Side-chain changes in a minibinder for a Streptomyces CopY family repressor

This site on a CopY family transcriptional repressor from Streptomyces mixes greasy and charged chemistry. Its helices and strands present methionine and tyrosine side chains close to an aspartate and several arginines. A binder has to cover the nonpolar surface while finding partners for the charges, or leaving them in water.

The target sequence is: MPRPLGELEDAVMTRVWKWNRPVTVREVLEDLQKERSIAYTTVMTVMDNLHQKGWVRREAEGRAYRYTAVSTRAAYSAALMNEALATSDNQAAALVAFFGMMSPEQREALRDAVRVVQPDGPGEGTDDTGR

The starting binder, 72 residues long, is: DEEEEEVESDEEFEKQMSYMYEDMIEVGLEDAKKSGMSPKEAKAKVKKEYESLYKKMKKRYERRKRRAAAAQ

Co-folded model of the target and the binder:
Amino acid sequence: MPRPLGELEDAVMTRVWKWNRPVTVREVLEDLQKERSIAYTTVMTVMDNLHQKGWVRREAEGRAYRYTAVSTRAAYSAALMNEALATSDNQAAALVAFFGMMSPEQREALRDAVRVVQPDGPGEGTDDTGR
Amino acid sequence: DEEEEEVESDEEFEKQMSYMYEDMIEVGLEDAKKSGMSPKEAKAKVKKEYESLYKKMKKRYERRKRRAAAAQ
């Protein structure tokens, strides 16, 4: 389901993900204009496209639509990786090849990630309430 | 299990389009000061841009309504 973002879509989503709060077209426009010449209508069109594609939710709030990312950048990256793996004839072989491409730093990050991924999540997950 | 975004009312959609137009006017007038364009020319340019954008957003809004109705 996830698809690679185009350049401008990525630039917009980078800001939406960074702010991690409901944002308006004008806020995104003003930040983009710090580094590029871009029109209001262009940013509005891109944000509307992202909304249609399901990348952001939109809520009418006060005097503007406010957009929130549907998922995190990490979740987006994970979905892309999972899709690539799912198209493989032999997932174990694909993973071995992928590990072979990793830098030492990436391998260490993976080892740490495996330790973090526990059935109960981050260390606050034990509820003694009997739920 | 299916989580779908609620579609705003026609009244809310039109109100938000009006707010967007006001915002476009503000930005357009600021740009006009930099370029030397008169306020009258800036507003005319913005109106033309808004009309195009409104058509696109209205069409997409109507499509969202149809999809929501089909999904019940």
């Amino acid at each position: 389901m996830p698809r690679p973002l185009g350049e401008l879509e990525d630039a917009v989503m980078t800001r939406v993900w960074k702010w991690n709060r409901p944002v308006t077209v004008r806020e995104v426009l003003e930040d983009l204009q710090k580094e590029r010449s871009i029109a209001y209508t262009t940013v509005m069109t891109v944000m509307d496209n992202l909304h249609q594609k399901g990348w952001v939710r939109r809520e009418a709030e006060g005097r503007a639509y406010r957009y929130t990312a549907v998922s995190t950048r990490a979740a987006y990256s994970a979905a892309l990786m999972n899709e690539a793996l799912a198209t493989s004839d032999n997932q174990a072989a694909a993973l071995v090849a992928f590990f072979g491409m990793m830098s030492p730093e990436q391998r260490e990050a993976l080892r740490d990630a495996v330790r973090v991924v526990q059935p109960d999540g981050p260390g606050e997950g034990t509820d003694d309430t009997g739920r | 299990d299916e989580e779908e975004e609620e579609v705003e009312s026609d009244e809310e959609f039109e109100k938000q389009m009006s707010y967007m137009y006001e915002d476009m006017i503000e930005v357009g007038l600021e740009d006009a000061k930099k370029s030397g364009m008169s306020p009258k020319e800036a507003k005319a340019k913005v109106k033309k841009e808004y009309e195009s954008l409104y058509k696109k957003m209205k069409k997409r809004y109507e499509r969202r309504k149809r999809r929501a109705a089909a999904a019940q």

Every structure here is a model, and every verdict comes from computation rather than from a binding experiment. Each candidate is made from, and compared with, the best design so far, called the template. Mutations always belong to the binder, which has two helices, and the target's residues are marked as such.

Candidate 1. E8D+M20V+R60K shortens three side chains. E8, in the N-terminal loop, forms a salt bridge with target R58 and both hydrogen-bonds to and rests on target Y65. M20, in helix 1, lies against target Y40 and M44. R60, in helix 2, pairs with target D48, hydrogen-bonds to N49 and packs against D48 and Q52. Predicted binding is about the same, and the template stays. D8 and K60 keep the polar links while giving up packing, and V20 still meets both of its partners. Preserving each residue's chemical character probably explains the tolerance.

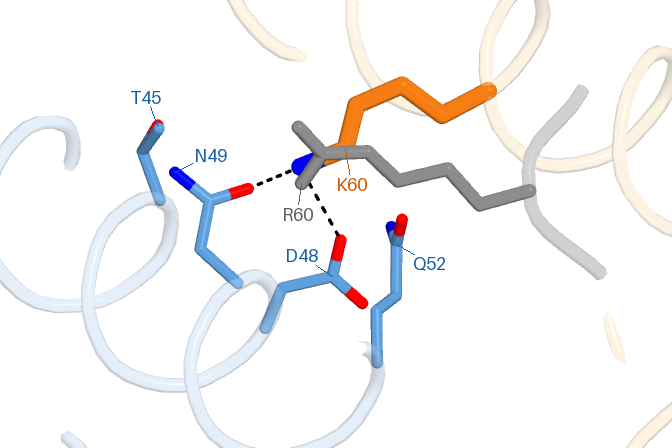
R60K is shown with target T45, D48, N49 and Q52, with the old side chain gray, the new one orange and the target's residues blue. Each close-up shows one of several predicted models, with close polar atoms joined by dashes; a bond that most other predictions lack is treated as absent in the text.

Candidate 2. Q16M+Y19F+A32G alters helix 1. Q16 sits against target A60, A64 and Y65 and hydrogen-bonds to the backbone of G62, A64 and Y65. Y19 touches target R63, while A32 has no consistent partner. Predicted binding is much weaker, and the mutations are dropped. The model cannot place this binder reliably. Methionine cannot reproduce glutamine's hydrogen bonds, and glycine may loosen the helix, but their effects cannot be separated here.

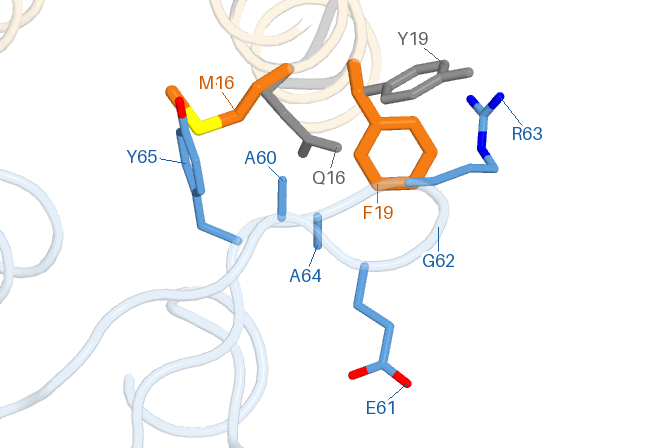
Q16M and Y19F are overlaid on the template's binding position, beside target A60 through Y65.

Candidate 3. E22Y puts an aromatic ring in place of a helix 1 glutamate that forms a salt bridge with target R63. The result is much weaker predicted binding, so E22 stays. No dependable complex emerges. Tyrosine cannot supply the negative charge, which suggests that this pairing helps position the template against the target's loop.

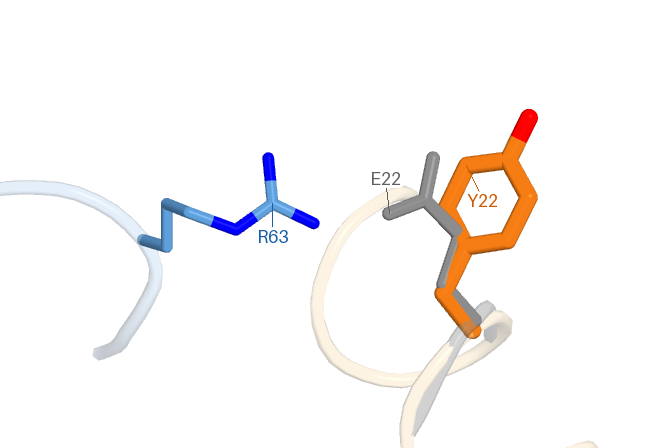
E22Y is overlaid on the template's binding position, next to target R63.

Candidate 4. M57V changes a helix 2 methionine that lies against target M44. Predicted binding becomes much weaker, and valine is not kept. The binder's placement is now uncertain. Valine is also nonpolar, but it is short, branched close to the backbone and less suited to a helix, so it may fail to fill the space that methionine occupies.

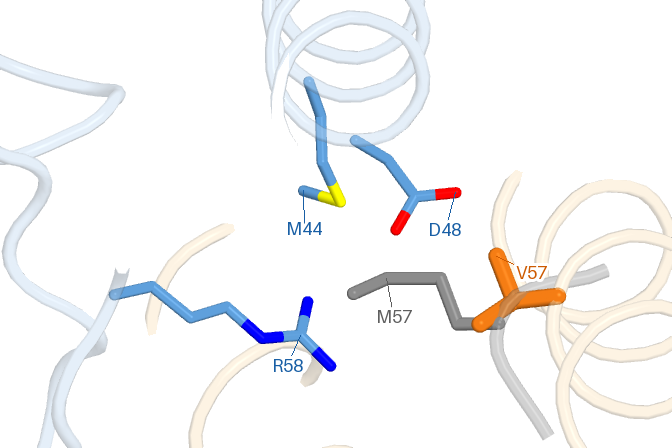
M57V is shown with target M44, D48 and R58.

Candidate 5. E8D+Q16M+K56F touches the loop and both helices. E8 engages target R58 and Y65, Q16 hydrogen-bonds to the target's backbone at G62, A64 and Y65, and K56 only grazes target T45. This combination gives much weaker predicted binding and is set aside. With no trustworthy arrangement to inspect, the cause is open. E8D was tolerated in candidate 1, which casts some suspicion on the other two mutations.

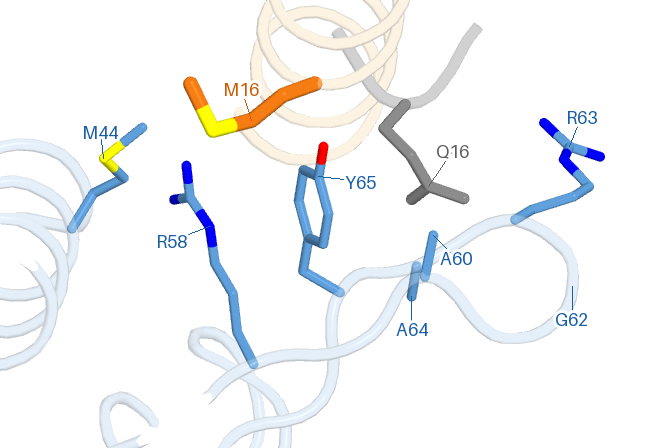
Q16M is shown with target M44, R58, A60 and G62 through Y65.

Candidate 6. E12D+Q16R+R60K shortens E12, which rests on target A60, and puts a positive charge in place of the backbone-binding Q16. It also replaces R60, the partner of target D48, N49 and Q52. Predicted binding is much weaker, and the template holds. The binder shifts, D12 has no regular contact, and E5 loses its links to target H51, R57 and R58. K60 keeps its polar partners. R16 gains a salt bridge to target D48 but sits close to the like-charged R58, so the new ion pair may come at the price of repulsion.

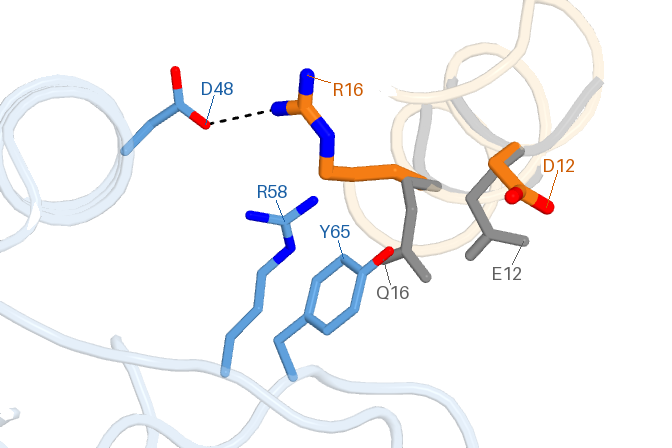
Q16R and E12D are shown near target D48, R58 and Y65, with the old binder overlaid on the new position.

Candidate 7. L53F enlarges a helix 2 leucine that contacts target M44. Predicted binding is weaker, so the template keeps its leucine. F53 reaches both M44 and T45 on the target, but the binder moves: Y19 and M20 gain contacts with target Y65, while E5 loses its hold on H51, R57 and R58. Among these neighbors, the ring seems to fit only through a rearrangement that costs more than it returns.

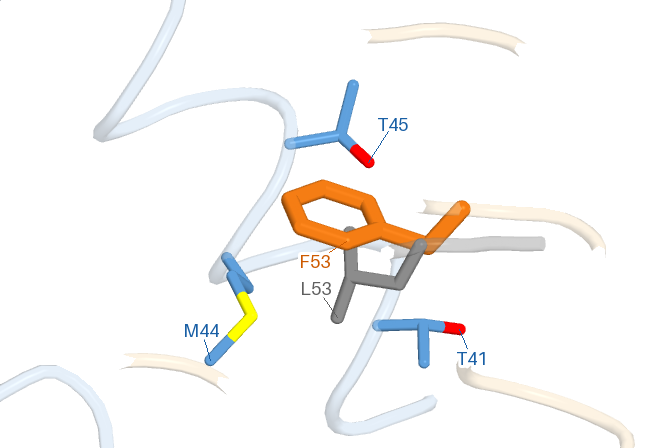
L53F is shown with target T41, M44 and T45.

Candidate 8. M57R places a long, charged side chain where methionine meets target M44. Here predicted binding is much weaker, and M57 remains. The model finds no convincing way to dock the binder. Arginine has the length that valine lacks, but its charge may be costly beside target M44 and R58. Together, the two substitutions suggest a need for both reach and nonpolar character.

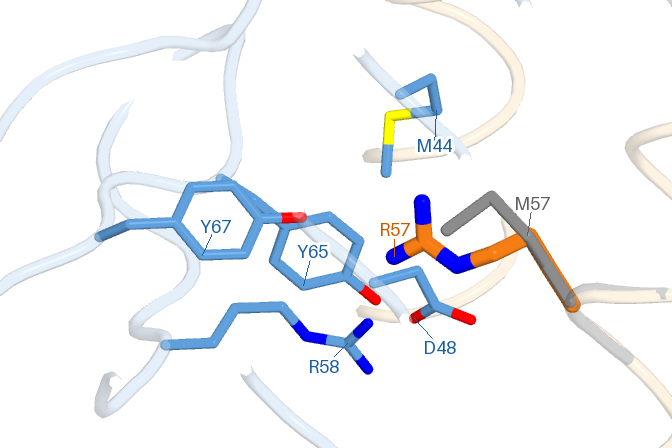
M57R is overlaid on the template's binding position, among target M44, D48, R58, Y65 and Y67.

Candidate 9. Q16M now appears alone, replacing the amide that hydrogen-bonds to the backbone of target G62, A64 and Y65. It leaves predicted binding weaker and is not carried forward. M16 still fits against target A60, A64 and Y65, but all of those hydrogen bonds vanish, and M20 loses touch with target Y40. While position 16 faces this stretch of backbone, a polar tip appears more useful than a greasy one.

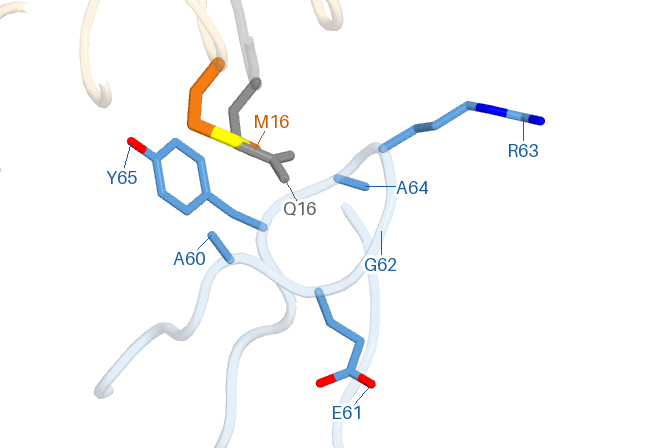
Q16M is shown against target A60 through Y65.

Candidate 10. E5D+D23L+M24N changes three contacts. The loop residue E5 touches target H51 and R57 and hydrogen-bonds to H51 and the backbone of R58. In helix 1, D23 forms a salt bridge with target R26, and both D23 and M24 lie against target Y40. Predicted binding is much weaker, and the candidate is discarded. Its position on the target is unresolved. Shorter reach at 5, lost charge at 23 and a polar group at 24 could each contribute.

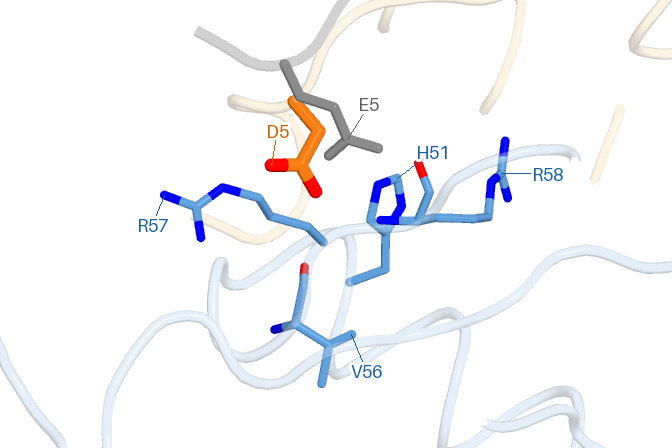
E5D is overlaid on the template's binding position, beside target H51, V56, R57 and R58.

Candidate 11. F13W+M17W+R60S puts tryptophans in helix 1, where F13 brushes target Y65 and M17 packs against it. It also trims R60, which engages target D48, N49 and Q52. The outcome is much weaker predicted binding, leaving the template unchanged. In a shifted complex, W13 and S60 have no stable partners and W17 only skims target M44. Serine cannot replace the salt bridge that lysine preserved, a plausible cost, though the two bulky rings may matter too.

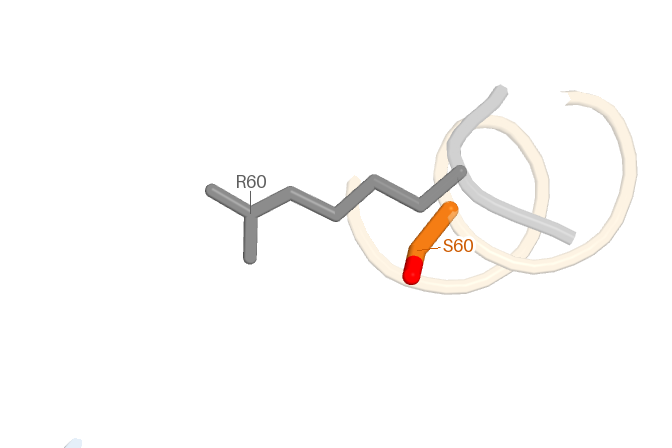
R60S is shown with the old binder overlaid on the new position, with no target residue near enough to draw.

Candidate 12. E30D removes one methylene from a helix 1 glutamate paired with target R26. Predicted binding comes out weaker, and E30 is retained. D30 still forms the salt bridge, while elsewhere E8 loses its packing against target Y65 and M57 gains some against D48. These contacts do not clearly explain the loss, although aspartate is generally less favorable in a helix.

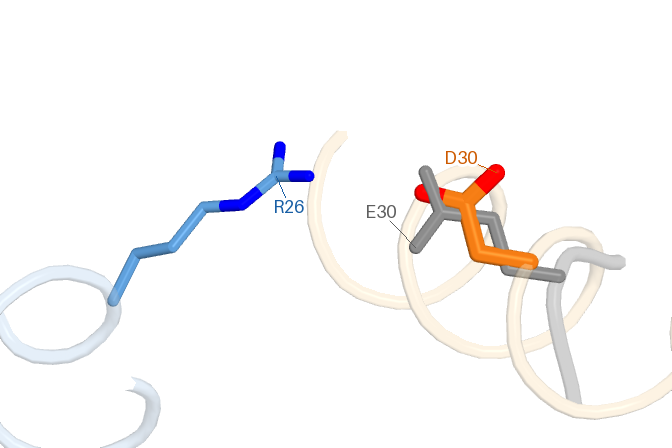
E30D is shown with target R26.

Candidate 13. F13Y+E22D+D23P alters a slight contact with target Y65, the salt bridge from E22 to target R63, and the contacts of D23 with target R26 and Y40. The three together give weaker predicted binding and are not adopted. The binder shifts and Y13 has no lasting contact. D22 keeps its salt bridge, but P23 touches target A64 instead of R26 and Y40. Proline removes a charge and can distort a helix, making it a likely, though unisolated, contributor.

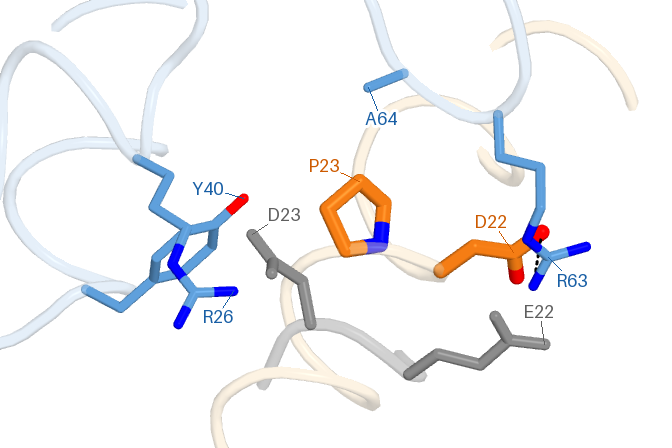
D23P and E22D are shown with target R26, Y40, R63 and A64.

Candidate 14. V27I adds one carbon to a helix 1 valine that rests against target R26. Predicted binding is stronger, and this design becomes the template. I27 keeps the contact with R26 and also reaches target Y40. M57 gains a contact with target D48, but that appears in several candidates with weaker predicted binding as well. The likelier explanation is that isoleucine fills a small gap beside the tyrosine ring.

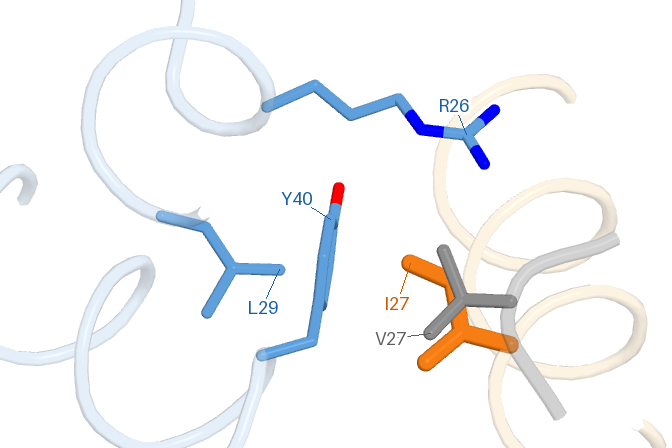
V27I is shown with target R26, L29 and Y40.

Candidate 15. E6T+E8D+Y19F changes E6, a loop residue without a regular partner; E8, which engages target R58 and Y65; and Y19, which touches target R63. Against the I27 template, predicted binding is weaker, so none is kept. The binder moves, T6 grazes target Q52, and F19 spreads over target A60, R63, A64 and Y65. D8 keeps its salt bridge and hydrogen-bonds to target Q52, but leaves Y65 and approaches the negative D48. Q16 loses its bond to target G62. The extra packing apparently does not make up for these changes.

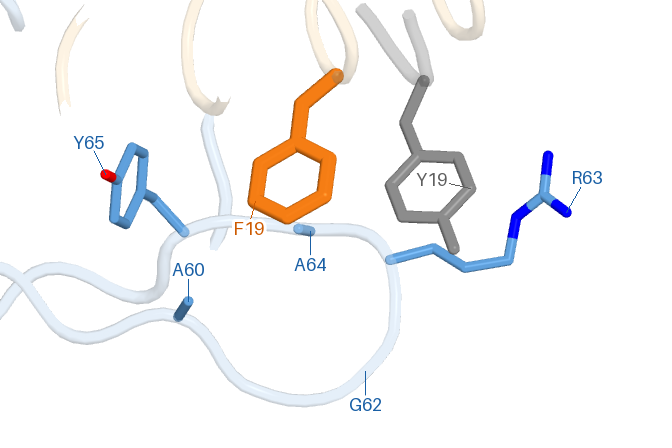
Y19F is shown with target A60 and G62 through Y65.

Candidate 16. E5I+F13D+E49L makes two glutamates nonpolar and one phenylalanine acidic. E5 contacts target H51, R57 and R58, F13 lightly touches target Y65, and E49, in helix 2, rests on target T41. Predicted binding is much weaker, and the I27 template stands. D13 hydrogen-bonds to target Y65, but neither I5 nor L49 finds a consistent partner, and E8 lets go of R58 and Y65. Releasing both loop attachments with little in return may account for the drop.

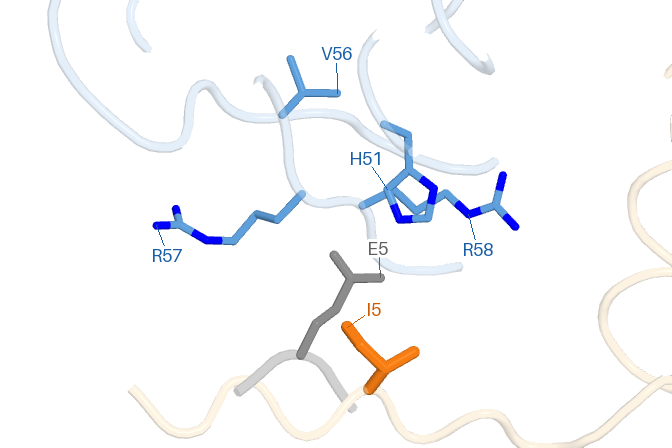
E5I is shown with target H51, V56, R57 and R58.

Candidate 17. Q16M+M20A+L53F replaces the glutamine bound to the target's backbone, shrinks the methionine against target Y40 and M44, and enlarges the leucine against target M44. Predicted binding is stronger, and this becomes the template. The binder settles into a different position. M16 now lies against target M44, R58 and Y65, A20 still touches Y40 and M44, and F53 covers T41 and M44. Y19 takes up a hydrogen bond to the backbone of target G62, although E8 leaves Y65 and nears the like-charged D48. Q16M and L53F each weakened predicted binding alone in the starting design, so context matters. The small alanine may make room for both around target M44, but no candidate isolates its role.

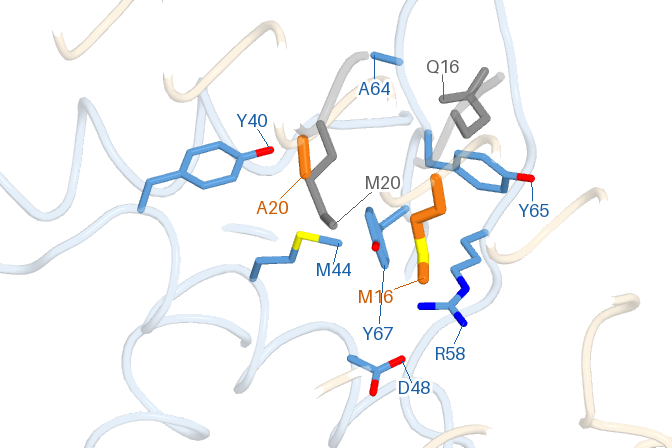
Q16M and M20A are shown with target Y40, M44, D48, R58, A64, Y65 and Y67.

The best design overall is candidate 17, carrying Q16M+M20A+V27I+L53F. Its interface is modelled with confidence, and its predicted binding is much stronger than that of the starting binder.

The final sequence is: DEEEEEVESDEEFEKMMSYAYEDMIEIGLEDAKKSGMSPKEAKAKVKKEYESFYKKMKKRYERRKRRAAAAQ

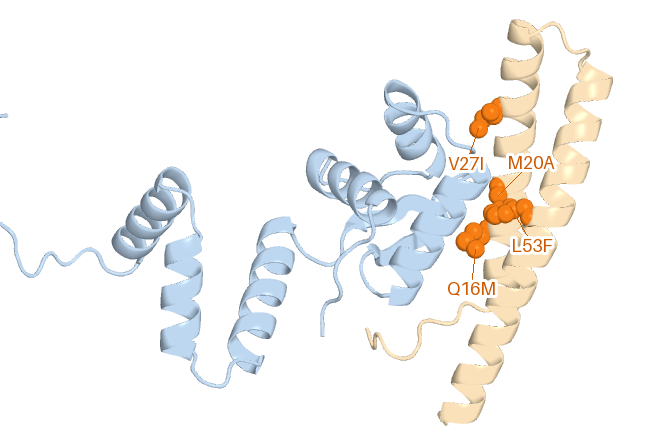
The final complex shows the target in pale blue and the binder in pale orange, with the side chains that differ from the start as orange spheres.

For this target, the predictions favor a closely fitted nonpolar center. Binder M16, A20 and F53 surround target M44 and are best treated as a set, with a small residue between two larger ones. M24 and I27 cover target Y40, with isoleucine preferred to valine at 27. Position 57 favors methionine over either valine or arginine. Position 16 depends on its surroundings: glutamine suits the original placement against the target's backbone, and methionine suits the repacked one, where Y19 supplies a backbone hydrogen bond.

Around this center, the predictions favor complementary charges. Binder E26 and E30 pair with target R26, D23 hydrogen-bonds to target Y40, and E8 pairs with target R58. A long basic residue at 60 meets target D48 and N49, assisted by R64 at D48 and Q52. They disfavor tyrosine in place of E22 and aspartate in place of E30, at least in the starting design. Combinations that bring arginine to 16, remove the acid at 23 or cut position 60 down to serine also fare poorly, as does adding bulk at 53 without adjusting its neighbors.